Nanobody design against a bacterial ArsR family regulator

The target is a DNA-binding transcriptional regulator of the ArsR family: MRRTPKPMLLDLVFAALSDATRRGLLTRLIDGEATVGELAEPLQMSLPAVSKHLRVLEDAGLLRRRINGRTHYITANPKPLHEAVNWIERHRQMWEGSFDKPASLVERAPPETPAGETGTPEMA

The starting nanobody, numbered sequentially along its chain, is: QVQLVESGGGLVRTGGSLRLSCAASGSTSYIVNFKWYRQAPGLQREWIATIREYGGNDYASSVEGRFTGSRENEETVYLYLNNLEPEDTAVYYCEVFDFASEETYWGQGTQVTVSS

This is the structural model for those sequences.
Amino acid sequence: MRRTPKPMLLDLVFAALSDATRRGLLTRLIDGEATVGELAEPLQMSLPAVSKHLRVLEDAGLLRRRINGRTHYITANPKPLHEAVNWIERHRQMWEGSFDKPASLVERAPPETPAGETGTPEMA
Amino acid sequence: QVQLVESGGGLVRTGGSLRLSCAASGSTSYIVNFKWYRQAPGLQREWIATIREYGGNDYASSVEGRFTGSRENEETVYLYLNNLEPEDTAVYYCEVFDFASEETYWGQGTQVTVSS
């Protein structure tokens, strides 16, 4: 029995962004670095709960830590977002291009109703 | 559920080297980064390295340049400890976060003792 495939970075990024608290944390971090305590204060959440959200973001590569003594300063890391944005933008362009395509395509004759497709795919 | 087993600890002299390993088993498909920590007697557990699936590794300043992490595969990482000093004496732990369950798992640790 095969093992479950390891998730791609893109999968981790989308999973991390699927939570409103984590999106809010990223928005705050875009405005500047913060300590874990500073991030937790406005959320009215326990430090462990906030730390778990931060670990999800960290493992998706969306934040970095800078350690000074015992204090962890958290900053956003935009690099993994570029892959997610690129995927979204590529697909948006394809969809919008289809909707915006000129009416000149309507001169294409409707395809004739094909006889049943008999091209069987090769199977391995 | 994830189980972690560290190994490779031992007694070495100042200036010596060791290779620690951390092996994960169980439901490991959603583990991407391994972290190494250490705890000297009477002190708090200290983060020392993050071994990443994607991107480069990070190290605490106390060990940077002397310790190097590497990933053997999806479930096993190493930490190479070089130029060991008595202050490196500690129990070394690995730690992972399971992205699917959002739970953290720790190994039981491996002892490193550096004699002068």

All structures and effects described here come from computational prediction of the interface, not from measurement.

Should the binder avoid tyrosine in place of Glu53 in CDR2, together with glutamine in place of Phe99 in CDR3? No, the pair boosts predicted binding. Tyr53 rests against target Lys6 as the glutamate did, and binder Thr28 gains a backbone hydrogen bond to that lysine. Phe99 touched target Leu12, Ala15, Ala16, Val56 and Asp59, whereas Gln99 keeps only Val56 here. Neither change can be credited alone. Both enter the parent sequence, the best design so far, against which each step is judged.

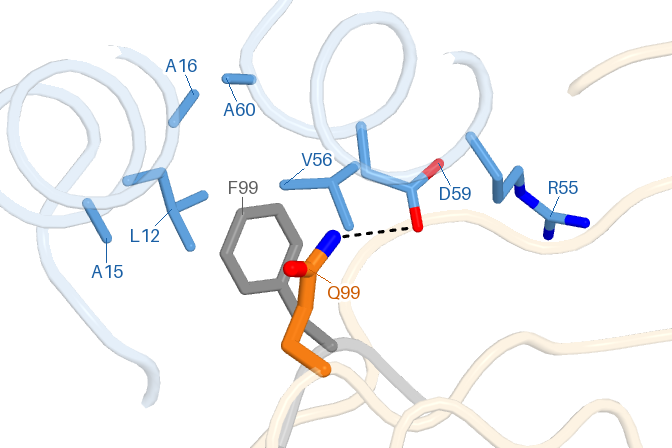
Glutamine in place of Phe99 near target Leu12, Val56 and Asp59, with the old side chain gray, the new one orange and target residues blue. The close-ups each come from a single predicted structure, whose polar contacts are dashed; the text counts only contacts that most of the models share.

Does lysine in place of Phe97 in CDR3 tend to improve or spoil predicted binding? It spoils it badly, and no reliable binding arrangement emerges. The ring lay against Lys52, Arg55 and Val56 on a target helix. Lysine probably fails by removing that broad surface, and perhaps by bringing positive charge to a positive patch.

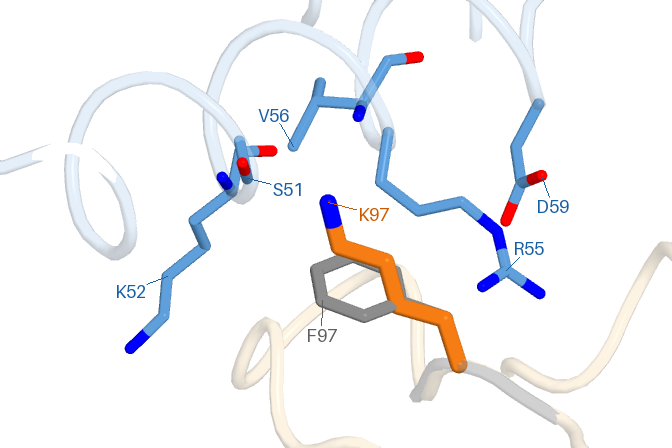
Lysine in place of Phe97, overlaid on the earlier pose beside target Lys52, Arg55 and Val56.

Does tyrosine in place of Thr50 in CDR2 weaken or strengthen the modelled grip? Neither; it is essentially unchanged. Threonine only grazed target Glu58, while tyrosine leans on it and hydrogen bonds to its backbone and to target Asp59. The added contacts bring no clear benefit, and Thr50 stays.

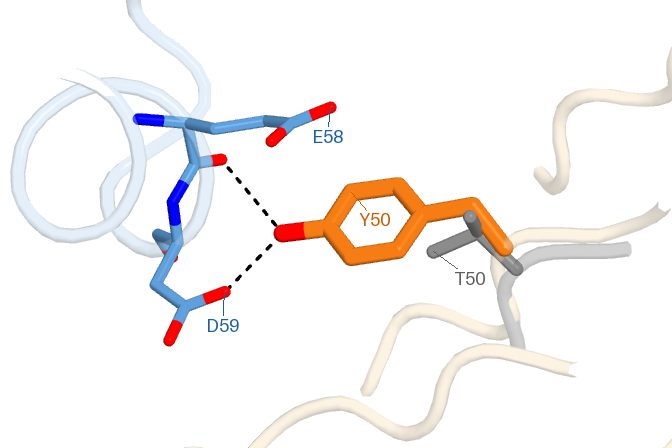
Tyrosine in place of Thr50, beside target Glu58 and Asp59.

Should phenylalanine in place of Asn33 in CDR1 be avoided? Yes, predicted binding drops sharply, leaving the binder's position uncertain. Asn33 sits against target Asp59 and hydrogen bonds to it. A bulky ring cannot make that bond and probably crowds the site.

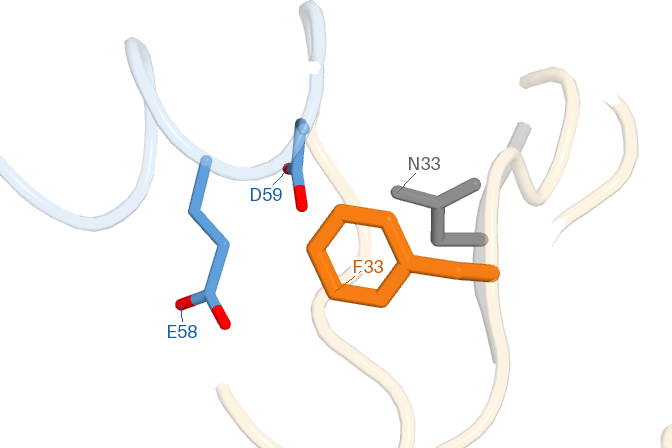
Phenylalanine in place of Asn33, beside target Glu58 and Asp59.

Do histidine in place of Thr50 and tyrosine in place of Gly56, both in CDR2, improve or spoil predicted binding? They spoil it severely, with no dependable model of the complex. The original residues only brushed target Glu58 and Arg64, respectively, so lost contacts explain little. Tyrosine may not fit where glycine did, but either change could be responsible.

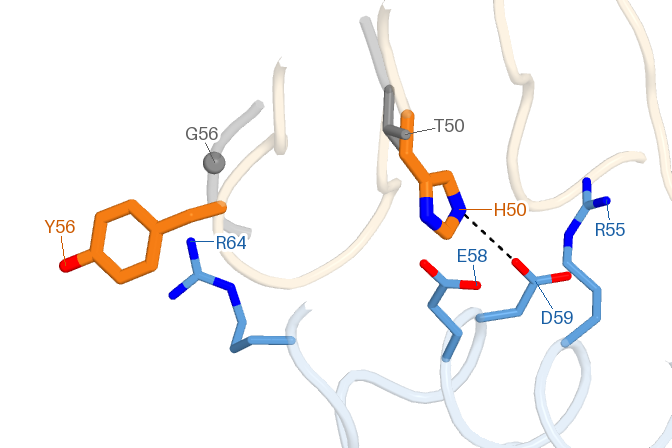
Histidine in place of Thr50 and tyrosine in place of Gly56, near target Glu58, Asp59 and Arg64.

Is the computed grip weaker or stronger with tyrosine in place of Ser29 in CDR1 and leucine in place of Thr50? It is much weaker, and the binder cannot be placed reliably. Ser29 touched target Thr4, and Thr50 lay at the edge of target Glu58. This step alone cannot separate the two changes.

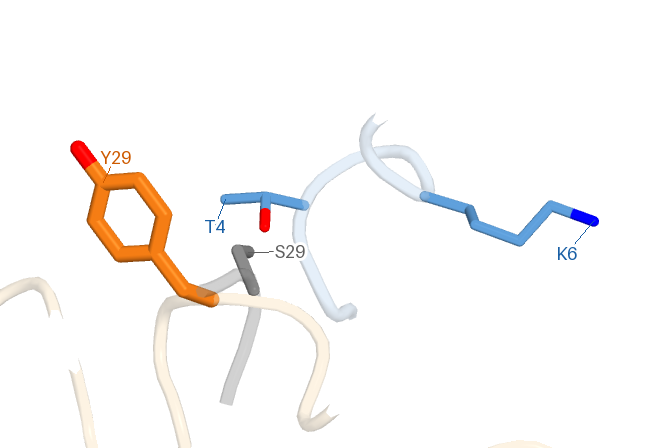
Tyrosine in place of Ser29, near target Thr4 and Lys6.

Should phenylalanine in place of Asn33 be avoided when paired with isoleucine in place of Phe97? Yes, predicted binding falls steeply and the docking is again uncertain. The pair removes both the hydrogen bond to target Asp59 and the ring against target Lys52, Arg55 and Val56. Phe33 is already damaging alone, so little can be concluded about isoleucine.

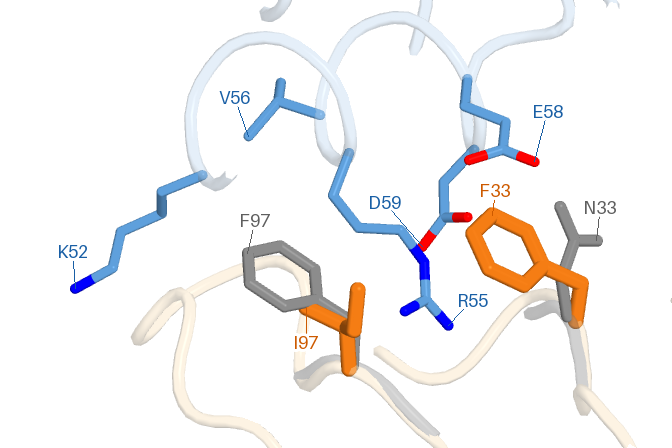
Phenylalanine in place of Asn33 and isoleucine in place of Phe97, overlaid on the earlier pose near target Arg55, Val56 and Asp59.

Does alanine in place of Phe97 tend to help or harm predicted binding? It harms it greatly, yielding no trustworthy arrangement. Alanine adds no charge, so losing the ring's coverage of target Lys52, Arg55 and Val56 appears sufficient to undo the interface.

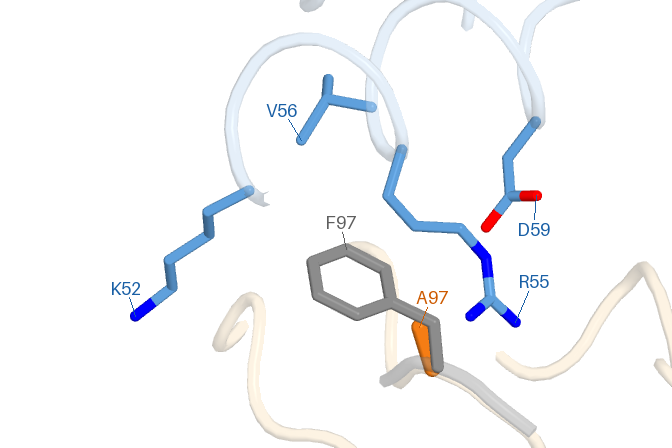
Alanine in place of Phe97, beside target Lys52, Arg55 and Val56.

Do arginine in place of Ile31 in CDR1 and glutamate in place of Asp58 in CDR2 loosen or tighten the modelled grip? They loosen it drastically, and the binder's placement becomes doubtful. Ile31 made a backbone hydrogen bond to target Lys6, and Asp58 a salt bridge with target Arg64. Arginine might repel the lysine, or the longer glutamate might misalign the bridge; the two effects cannot be told apart.

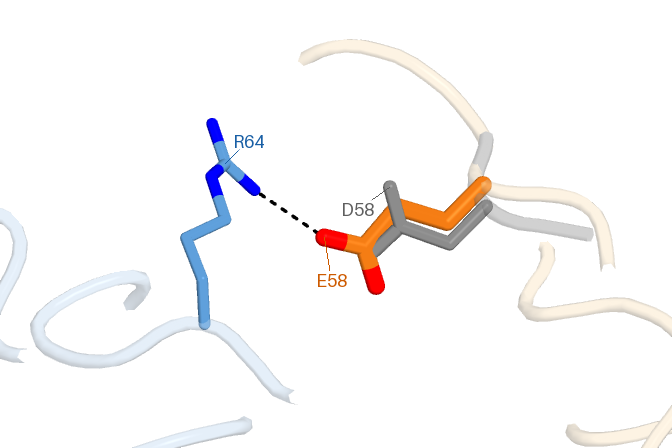
Glutamate in place of Asp58, beside target Arg64.

Should tyrosine in place of Ser29 be avoided on its own? No, it raises predicted binding. Where serine touched target Thr4, the ring lies along Pro5, Lys6 and Pro7, and binder Glu74 also reaches Pro5. Aromatic rings often sit well against prolines, which plausibly explains the gain. Tyr29 joins the parent sequence, and the result points to Leu50, alone or in combination, as the problem in the earlier pair.

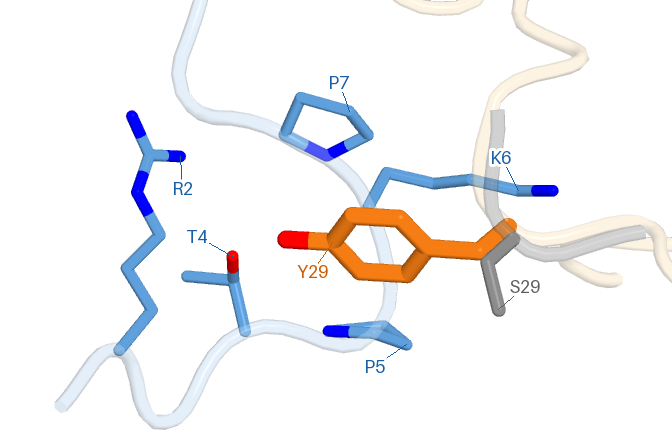
Tyrosine in place of Ser29, along target Pro5, Lys6 and Pro7.

Does leucine in place of Phe97 improve or spoil predicted binding? It spoils it badly. Leucine keeps target Arg55 and Val56 but trades Lys52 for Asp59. New polar contacts elsewhere, including a salt bridge from binder Glu102 to target Arg22, do not compensate. The site seems to need a broad ring, beyond mere hydrophobicity.

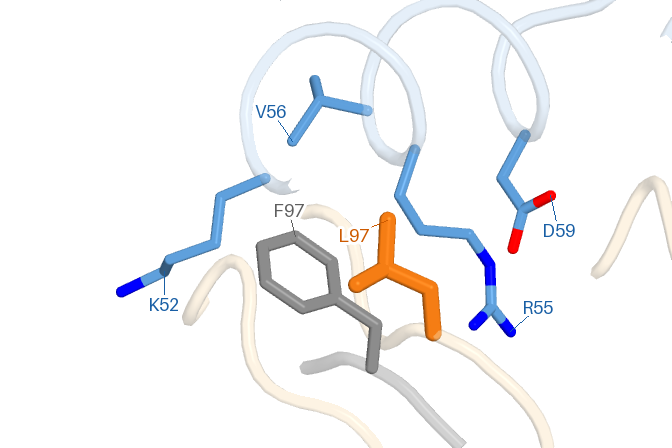
Leucine in place of Phe97, among target Lys52, Arg55, Val56 and Asp59.

Does lysine in place of Asn33 weaken or strengthen the expected grip? It weakens it greatly, and no convincing complex is modelled. Although lysine could in principle pair with target Asp59, the compact hydrogen bond of asparagine seems to matter more than opposite charge.

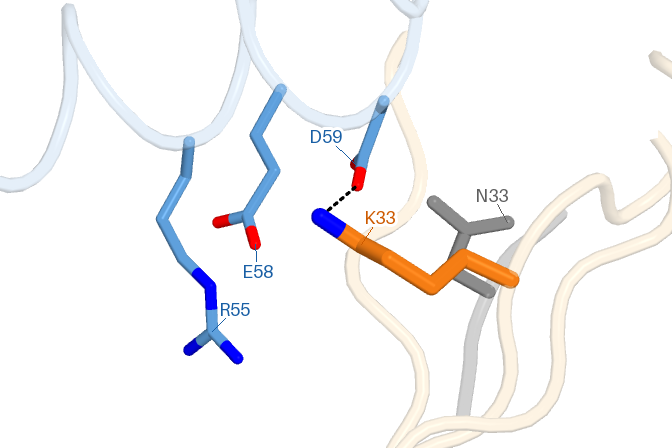
Lysine in place of Asn33, near target Arg55, Glu58 and Asp59.

Should aspartate in place of Tyr54 in CDR2 be avoided? Yes, predicted binding drops heavily. Tyrosine hydrogen bonds to the backbone of target Pro7 and nestles against Met8, Leu9 and Leu12. Aspartate holds no lasting contact, probably being too short and too polar for this greasy patch.

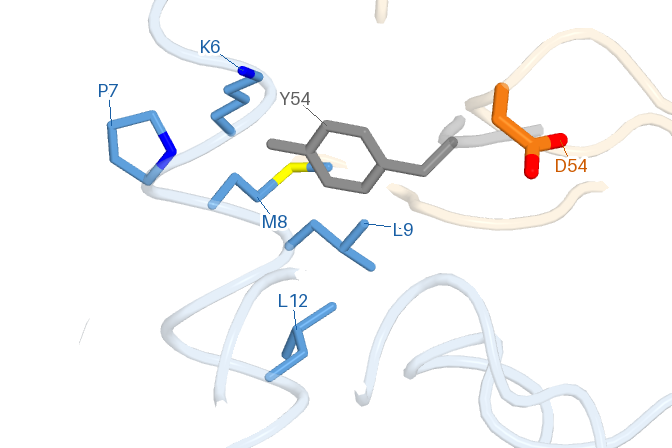
Aspartate in place of Tyr54, near target Pro7, Met8, Leu9 and Leu12.

Does phenylalanine in place of Tyr54 tend to improve or spoil predicted binding? It spoils it, though less than aspartate does. The bond to target Pro7 disappears, and the ring keeps Leu9 but otherwise meets Gly61, Lys79 and Pro80. Binder Phe97 also loses target Lys52. The missing hydroxyl presumably held the ring in position.

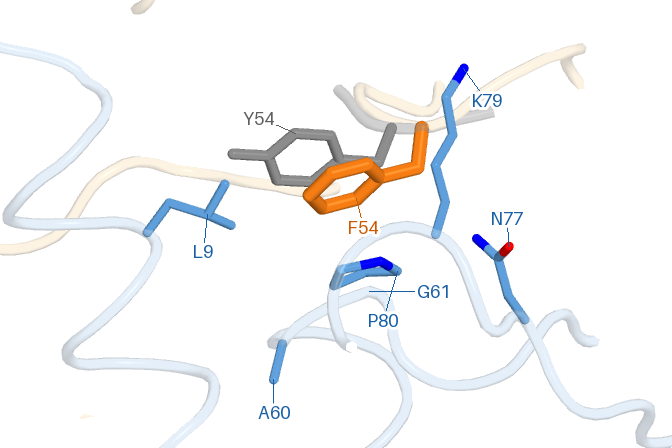
Phenylalanine in place of Tyr54 near target Leu9, Gly61, Lys79 and Pro80, with the old binder overlaid on the new pose.

Does leucine in place of Gln99 weaken or strengthen the computed grip? It strengthens it. In the current parent sequence, glutamine touches only target Leu12, while leucine reaches Leu12, Val56 and Asp59. A nonpolar side chain likely suits this largely hydrophobic surface better. Leu99 is carried forward.

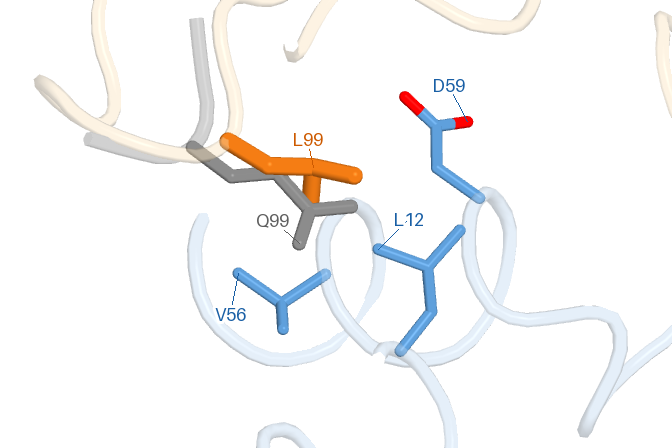
Leucine in place of Gln99, beside target Leu12, Val56 and Asp59.

Should valine in place of Ile31 be avoided? Not necessarily; it is predicted to be neutral. The hydrogen bond to target Lys6 persists, as expected when the binder's backbone supplies it. The parent sequence keeps Ile31.

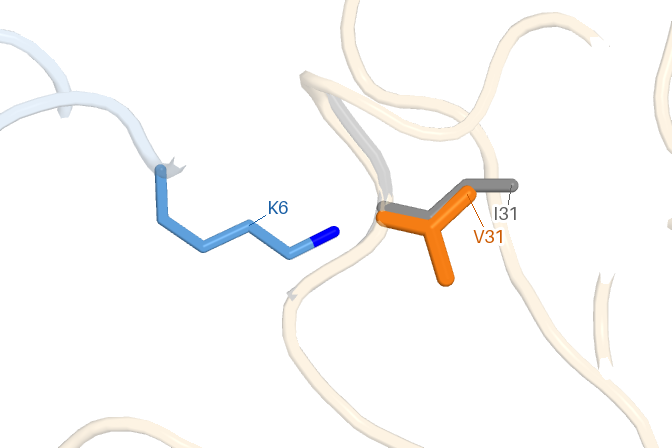
Valine in place of Ile31, beside target Lys6.

Does methionine in place of Tyr54 improve or spoil predicted binding? It spoils it severely. Tyrosine here bonds to the backbone of target Pro7 and Leu9 and touches Met8, Leu9 and Leu12. Methionine retains only a nonpolar contact with Leu9, and binder Val32 loses target Leu12. Both ring and hydroxyl appear to matter, so Tyr54 stays.

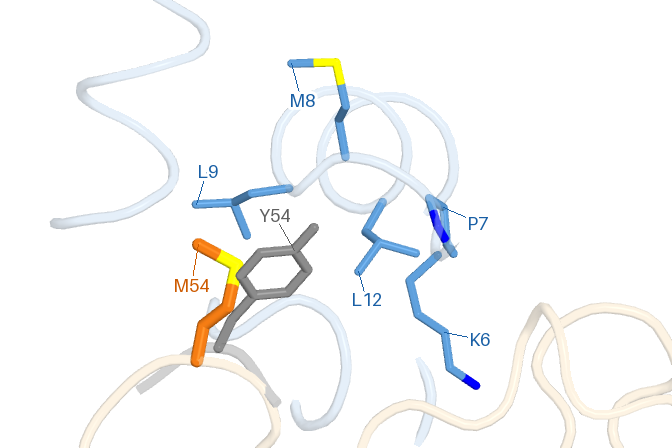
Methionine in place of Tyr54, near target Pro7, Met8, Leu9 and Leu12.

The best design carries Tyr29, Tyr53 and Leu99. It is predicted to bind far better than the starting nanobody, with a confidently modelled interface.

Its sequence is: QVQLVESGGGLVRTGGSLRLSCAASGSTYYIVNFKWYRQAPGLQREWIATIRYYGGNDYASSVEGRFTGSRENEETVYLYLNNLEPEDTAVYYCEVFDLASEETYWGQGTQVTVSS

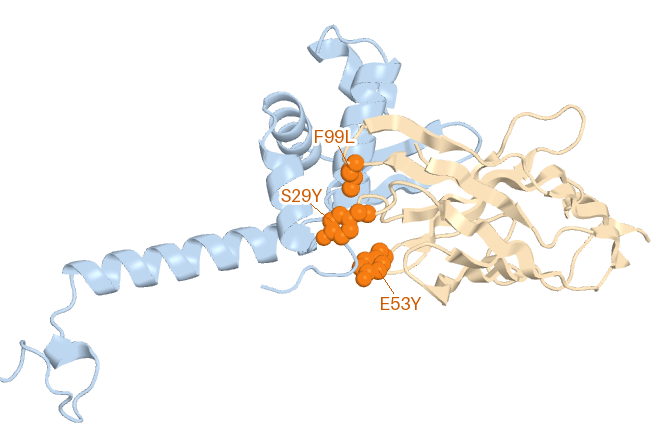
The final complex, with the target pale blue, the binder pale orange and side chains that differ from the start as orange spheres.

The predictions favor a binder that grips two parts of this target. Along the target's stretch from Pro5 to Leu12, they favor binder Tyr29 against the prolines, backbone hydrogen bonds to Lys6, and Tyr54 with both ring and hydroxyl. On the target helix from Lys52 to Asp59, they favor the broad ring of Phe97, the compact hydrogen bond of Asn33, and nonpolar Leu99 spanning target Leu12 and Val56. Salt bridges from binder Lys35, Asp58 and Glu95 to target Glu58, Arg64 and Arg55, respectively, accompany these contacts, though none is tested alone.

The predictions argue against lysine, alanine or leucine at binder position 97, phenylalanine or lysine at 33, and aspartate, phenylalanine or methionine at 54. Valine at 31 and tyrosine at 50 are tolerated without gain, while leucine at 50 is suspect.